The starting design is a 120-residue nanobody against a predicted URI-domain endonuclease from Bacteroidota.

Target sequence: MCYCYILYSESLDKYYIGHSCESLQERLRKHLSNHKGFTSKAKDWIIIYFENFNSKIEAYKREREIKAWKSKSKIQKLIGEINQIEHPDL

Starting nanobody: QVQLQESGGGLVQPGGSLRLSCAASGFDFDIYFMYWVRQAPEKGLEWVSTILGYPSRTYYKDSVKGRFTVSRDNAKNTLYLQMNSLKPEDAAQYYCAAGPRIFLSGPAYRGQGTQVTVSS

The two are predicted to dock like this:
């Protein structure tokens, strides 16, 4: 099982998009302990979104698609923020 | 197969308390966002609360903040809602739900619900 996922840091007001074929719990733990790279700039990263994939190739393709948006508003729609949930579609 | 089974509903007087439970199976409970939603008669579904898988962060509809507490026990695959200081407007069928995003939108797994009745 592989994932495409989005992290958010409130302190930075930034998103991080990644993929992993390890558990998201372990992947987040590594991000929070990282001393290099983009996610080392904060300690308050949380997972706000994920998608399941059967392969790493598909997860990576999805990651690149989301990164290519270069759009905070499209990410906000994807995570449901724009569709306020006072009337959820269940 | 995904299953969500709520329990713990009942009849309570205004100002009373109830604790709801949701037993979950058939998915990786630890990474899923879990939600409580409710539906009063002749009304649509209303979001109540969200709890993240990691870290354990919680979010609440403004009208329940300070009165309701959502929690999860990942070892037991169980979601909880502690409801204190209950009001007549809290009476509803309460459902647990599970999904892949922090804000509840679009399709999600949902249980059959448990009834909460608040009357004097």
């Amino acid at each position: 099982m592989c994932y495409c996922y989005i992290l958010y840091s409130e302190s930075l007001d930034k998103y991080y998009i990644g993929h992993s074929c390890e558990s998201l719990q372990e992947r987040l733990r590594k991000h929070l302990s990282n001393h290099k790279g983009f996610t080392s700039k904060a300690k308050d990263w949380i997972i706000i979104y994920f998608e399941n994939f059967n392969s790493k190739i598909e997860a990576y393709k999805r990651e690149r698609e989301i990164k290519a948006w270069k759009s905070k508003s499209k990410i906000q729609k994807l995570i449901g923020e724009i569709n306020q949930i006072e009337h959820p579609d269940l | 197969q995904v299953q969500l089974q709520e329990s713990g509903g009942g009849l309570v007087q205004p100002g009373g308390s109830l604790r709801l439970s949701c037993a979950a199976s058939g998915f990786d409970f630890d990474i899923y966002f879990m939600y409580w939603v409710r539906q009063a008669p002749e009304k649509g579904l209303e979001w109540v609360s969200t709890i993240l898988g990691y870290p354990s962060r919680t979010y609440y509809k403004d009208s329940v903040k300070g009165r309701f507490t959502v929690s999860r026990d990942n070892a037991k695959n169980t979601l909880y809602l502690q409801m204190n200081s209950l009001k007549p407007e809290d009476a509803a069928q309460y459902y647990c739900a599970a999904g892949p995003r922090i804000f509840l939108s679009g399709p999600a797994y949902r249980g059959q619900g448990t009834q909460v009745t608040v009357s004097s």

All structures and binding changes here come from computer modelling, not experiment. Numbering is sequential along each chain, rather than by an antibody scheme.

The nanobody's CDR3 lies along a target strand, where its P100 and I102 form backbone hydrogen bonds with target F50 and I48. CDR1 rests against the same strand, while CDR2 meets target I46 and the helix bearing Q25 and L28. Framework residues V37, L45 and W47 cover the target's C-terminal tail. Every mutation is in the nanobody and is made on the running best, initially this design.

## Mutant 1

Q: F103 in CDR3 shares a backbone hydrogen bond with target I79 and lies against I79, G80 and E81. G106 grazes target D89 and L90. What do F103Y and G106Q do together?

A: They are predicted to improve binding, and both enter the running best. Y103 keeps the old contacts and adds target H87, P88 and L90. Q106 has no stable partner, and nanobody V37 leaves target L90. Broader packing on the tail may help, but this pair alone cannot show which mutation is responsible.

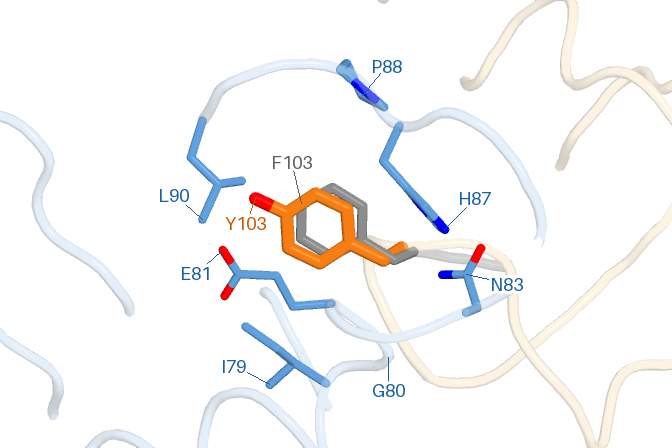
F103Y with target I79, H87, P88 and L90, showing the old side chain in gray, the new in orange and target residues in blue. Only one of the repeated predictions is pictured each time, with dashes for its possible hydrogen bonds; some don't hold up in repeat predictions, and the text doesn't count them.

## Mutant 2

Q: I102 pairs with the backbone of target I48 and nestles against I48 and L90. How does I102V fare?

A: It is predicted to impair binding greatly and is discarded. V102 keeps the same partners, though nanobody Y54 loses target L28. One less carbon may loosen the fit, but the contacts do not explain so large an effect.

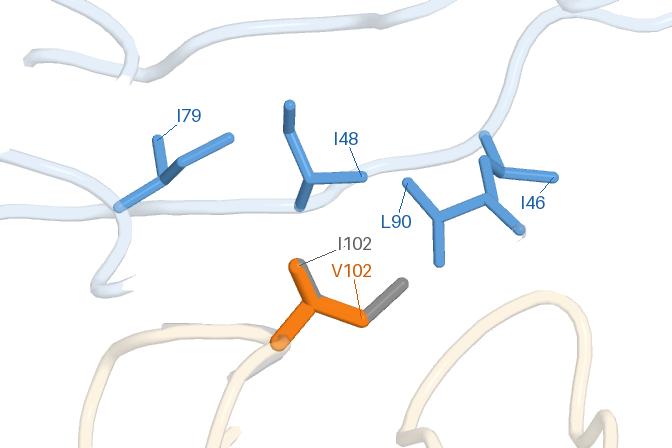
I102V with target I46, I48, I79 and L90.

## Mutant 3

Q: Y32 in CDR1 leans on target F50. What follows from Y32R?

A: It is predicted to be very harmful and is dropped. No reliable binding arrangement emerges, so the new contacts are unknown. A flexible, charged side chain may be a poor substitute for ring-to-ring packing.

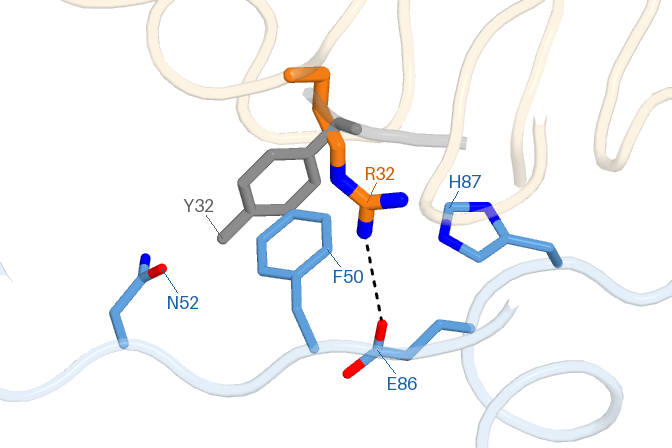
Y32R with target F50, N52, E86 and H87.

## Mutant 4

Q: F33 in CDR1 spans target I47 through F50, and Y59 in CDR2 touches target P88. What happens with F33W and Y59F?

A: The pair is predicted to impair binding severely and is not kept. The complex cannot be modelled with confidence. Tryptophan may crowd the strand, although the lost hydroxyl at 59 could also matter.

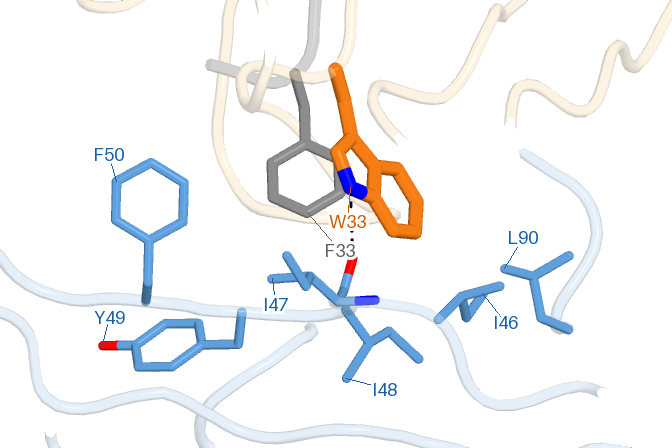
F33W with target I46 through F50 and L90.

## Mutant 5

Q: P100 in CDR3 meets target F50 through packing and a backbone hydrogen bond. What is the effect of P100Q?

A: It is predicted to be helpful and joins the running best. Q100 retains both interactions and adds a hydrogen bond to target N52. Its longer, polar side chain probably helps by reaching a partner that proline's ring cannot bond with.

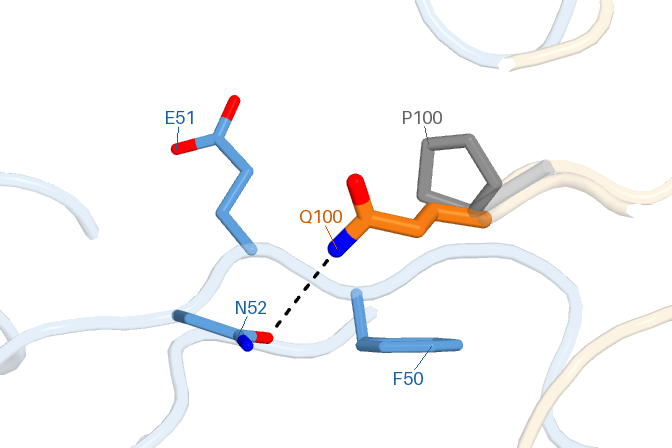
P100Q with target F50, E51 and N52.

## Mutant 6

Q: I102 sits against target I48 and L90. Y103 bonds to target I79 and now covers I79 through E81, Q84, H87, P88 and L90. How do I102M and Y103S fare?

A: They are predicted to be harmful, so the running best stands. M102 still touches target I48 but loses the backbone bond and L90. S103 keeps its backbone bond but packs only against target G80. Nanobody R57 gains a salt bridge to target E10, while nanobody F33 and W47 lose contacts. Weaker strand pairing and the missing ring may both contribute.

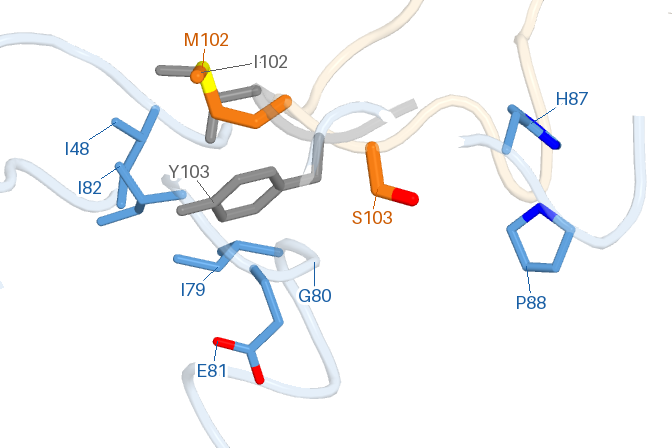
I102M and Y103S with target I48, I79, G80, H87 and P88.

## Mutant 7

Q: Y32L places an aliphatic side chain where tyrosine meets target F50. What is the result?

A: The mutation is predicted to impair binding and is set aside. L32 only brushes target F50, suggesting that hydrophobicity alone cannot replace the ring's reach and flat face.

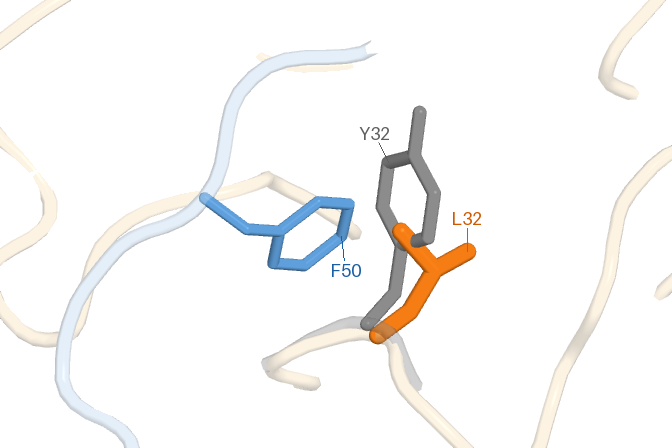
Y32L with target F50.

## Mutant 8

Q: D28 in CDR1 makes only glancing contact with target Y3. What does D28I do?

A: It is predicted to be harmless, with no clear gain, and the running best keeps D28. I28 touches target Y3 just as lightly, so this position probably contributes little to the interface.

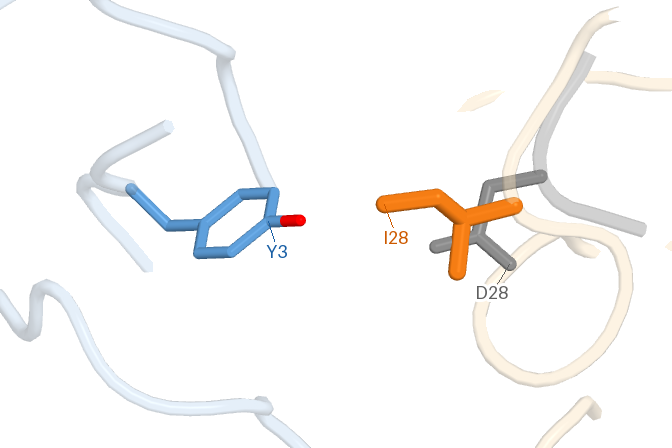
D28I with target Y3.

## Mutant 9

Q: Q100 engages target F50 and N52. R101 lies against target Y49 and I79 and hydrogen-bonds to the backbone of L78. What comes of Q100G with R101G?

A: The pair is predicted to be very harmful and is rejected. G100 keeps only the backbone bond to target F50, and G101 scarcely reaches target Y49. The nanobody shifts, gaining contact with target Q25 but losing packing through its W47, L52 and I102. The glycines probably both strip away contact surface and loosen CDR3.

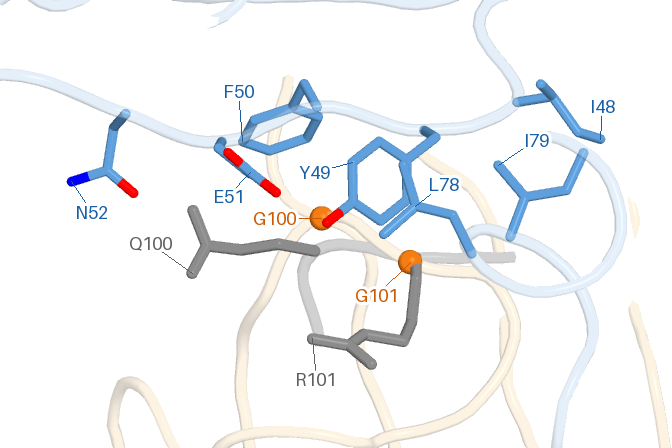
Q100G and R101G with target Y49, F50, N52, L78 and I79.

## Mutant 10

Q: In CDR1, D30 skims target Q25, while F33 covers target I47 through F50. What do D30L and F33V do?

A: Together they are predicted to impair binding, and neither is kept. L30 settles against target Q25, but V33 has no lasting contact. Losing the ring across the strand likely outweighs the added packing on the helix.

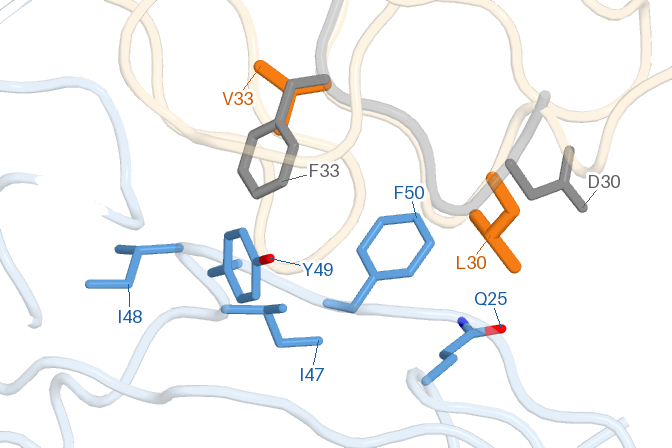
D30L and F33V with target Q25 and I47 through F50.

## Mutant 11

Q: In CDR2, L52 touches target I46, and Y59 currently rests on target L90. How does the mutant with L52V and Y59K compare?

A: The combination is predicted to be harmful and is discarded. V52 merely grazes target I47, and K59 finds no consistent partner. Both positions give up hydrophobic packing, so either could account for the decline.

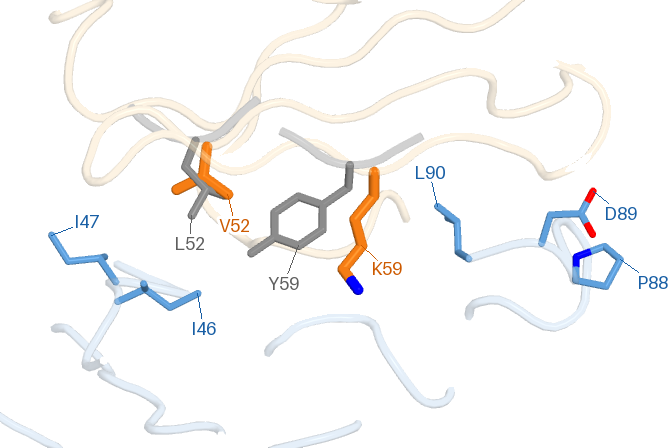
L52V and Y59K with target I46, I47, P88 and L90.

## Mutant 12

Q: L52 meets target I46, and S105 in CDR3 touches target G80 and N83. What happens with L52F and S105T?

A: They are predicted to impair binding, leaving the running best unchanged. F52 still meets target I46, T105 keeps only target G80, and nanobody F33 loses target Y49. Extra bulk at either site may disturb the neighboring fit.

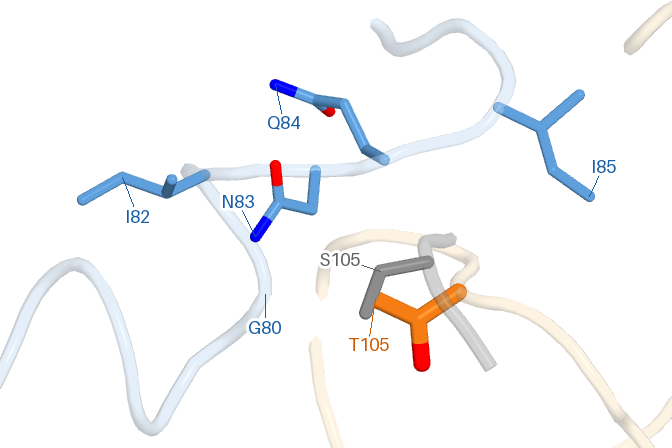
S105T with target G80 and I82 through I85.

## Mutant 13

Q: Y103 bridges the target's I79 region and its tail, including H87, P88 and L90. What is expected of Y103M?

A: It is predicted to be very harmful and is dropped. M103 touches only target G80 and L90, and the backbone bond to I79 disappears. A flexible chain apparently cannot fill this site as a broad ring does.

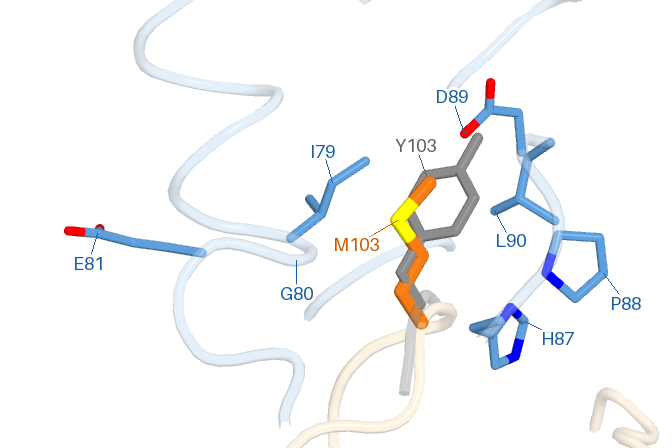
Y103M with target I79, G80, H87, P88 and L90.

## Mutant 14

Q: Y103F removes the hydroxyl from that same ring between target I79 and the tail. What follows?

A: This reversal is predicted to be harmless, with binding about the same, and Y103 stays. F103 preserves the backbone bond and all the packing except that with target Q84. The ring therefore seems to matter more than the hydroxyl. This hints that G106Q contributes to the gain in mutant 1, though it is never tested alone.

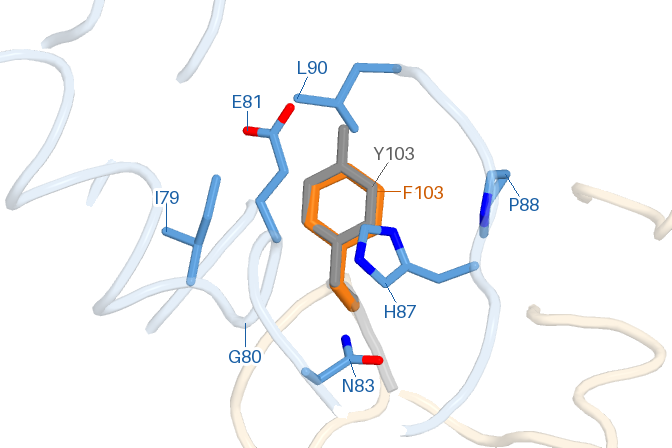
Y103F with target I79, E81, H87, P88 and L90.

## Mutant 15

Q: R101 lies along target Y49 and I79 and bonds to the L78 backbone. How does R101W fare?

A: It is predicted to impair binding sharply and is not retained. W101 contacts only target Y49. The hydrogen bonds from Q100 to target N52 and from Y103 to target I79 also vanish. Arginine's slender stem and polar tip may help seat the surrounding loop.

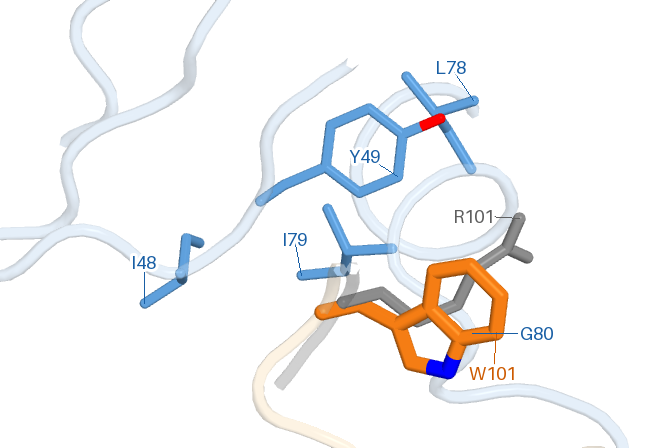
R101W with target Y49, L78 and I79.

## Mutant 16

Q: R101 links target Y49 with L78 and I79, while Y103 links target I79 with the tail. What do R101D and Y103S do together?

A: They are predicted to be very harmful, and the running best stands. D101 retains only target Y49, while S103 touches target G80 and bonds to the I79 backbone. The nanobody moves, picking up contacts with target Y3, I85 and L90 but losing others, including the salt bridge from its K61 to target E86. Both replacements are probably too short to span their sites, and the charge reversal may add to the cost.

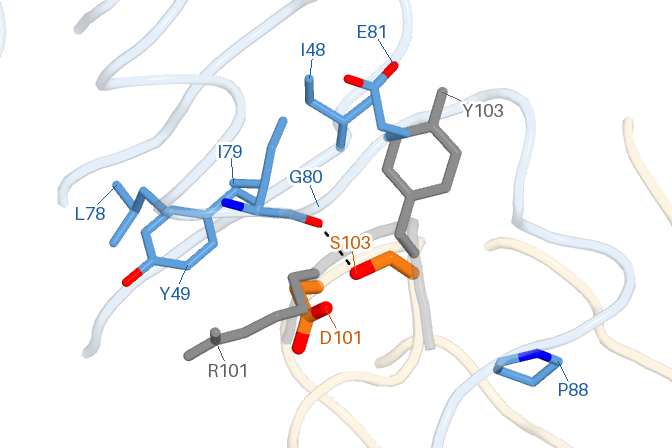
R101D and Y103S with target Y49, L78, I79, G80 and P88.

## Mutant 17

Q: Y32 rests on target F50, and S105 on target G80 and N83. What is the effect of Y32I with S105I?

A: The pair is predicted to impair binding and is set aside. I32 hardly reaches target F50, and I105 keeps target G80 but loses N83. This fits a preference for a ring at 32 and a small residue at 105, though the two effects cannot be separated.

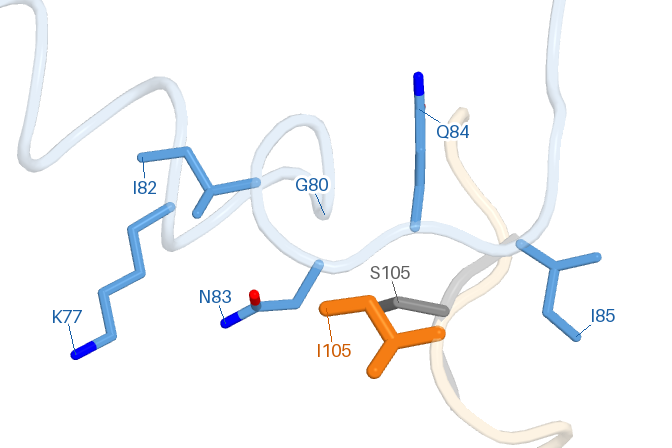
S105I with target K77, G80, N83 and I85.

## Mutant 18

Q: Y54 in CDR2 sits on target Q25 and L28, while L104 in CDR3 now only brushes target Q84 and I85. How do Y54F and L104Y fare?

A: They are predicted to improve binding, and both join the running best. F54 keeps the same helix contacts, and Y104 packs against target I85. Nanobody D62 also comes near the like-charged target E86. Fuller packing at 104 is a plausible reason for the gain, but a more hydrophobic ring at 54 may contribute too.

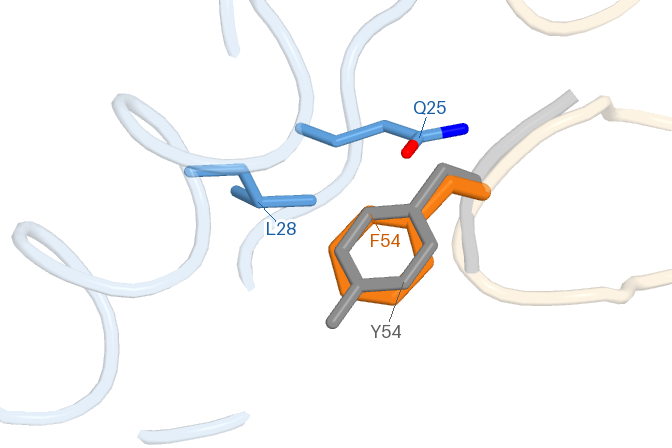
Y54F with target Q25 and L28.

## The resulting design

The overall best is mutant 18, which carries Y54F, P100Q, F103Y, L104Y and G106Q. Together these are predicted to improve binding greatly over the start, and the interface is modelled with confidence.

Final nanobody: QVQLQESGGGLVQPGGSLRLSCAASGFDFDIYFMYWVRQAPEKGLEWVSTILGFPSRTYYKDSVKGRFTVSRDNAKNTLYLQMNSLKPEDAAQYYCAAGQRIYYSQPAYRGQGTQVTVSS

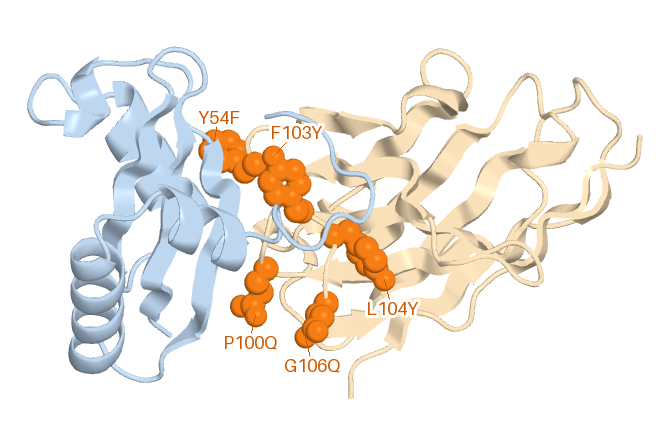
The whole final complex, with the target in pale blue, the nanobody in pale orange and side chains that differ from the start as orange spheres.

## What this target wants

The predictions favor a CDR3 that pairs its backbone with target I48, F50 and I79 and fills the surface around them. In the nanobody, that means glutamine at 100 to reach target N52, arginine at 101 to span strand and helix, isoleucine at 102, and either tyrosine or phenylalanine at 103.

Around this core, they favor the nanobody's aromatic Y32 and F33 on the strand, with W47 and Y59 on the tail. F54 and Y104 are favored as a pair. The support for keeping F33, L52, Y59 and S105 comes only from double mutants, so it is less certain.

The models argue against removing the rings at 32, 33 or 103, replacing R101 with something shorter or bulkier, and trimming I102 even to valine. At these central positions, a hydrophobic side chain alone does not appear to be enough: predicted binding depends on its shape and reach, and on keeping the backbone hydrogen bonds intact.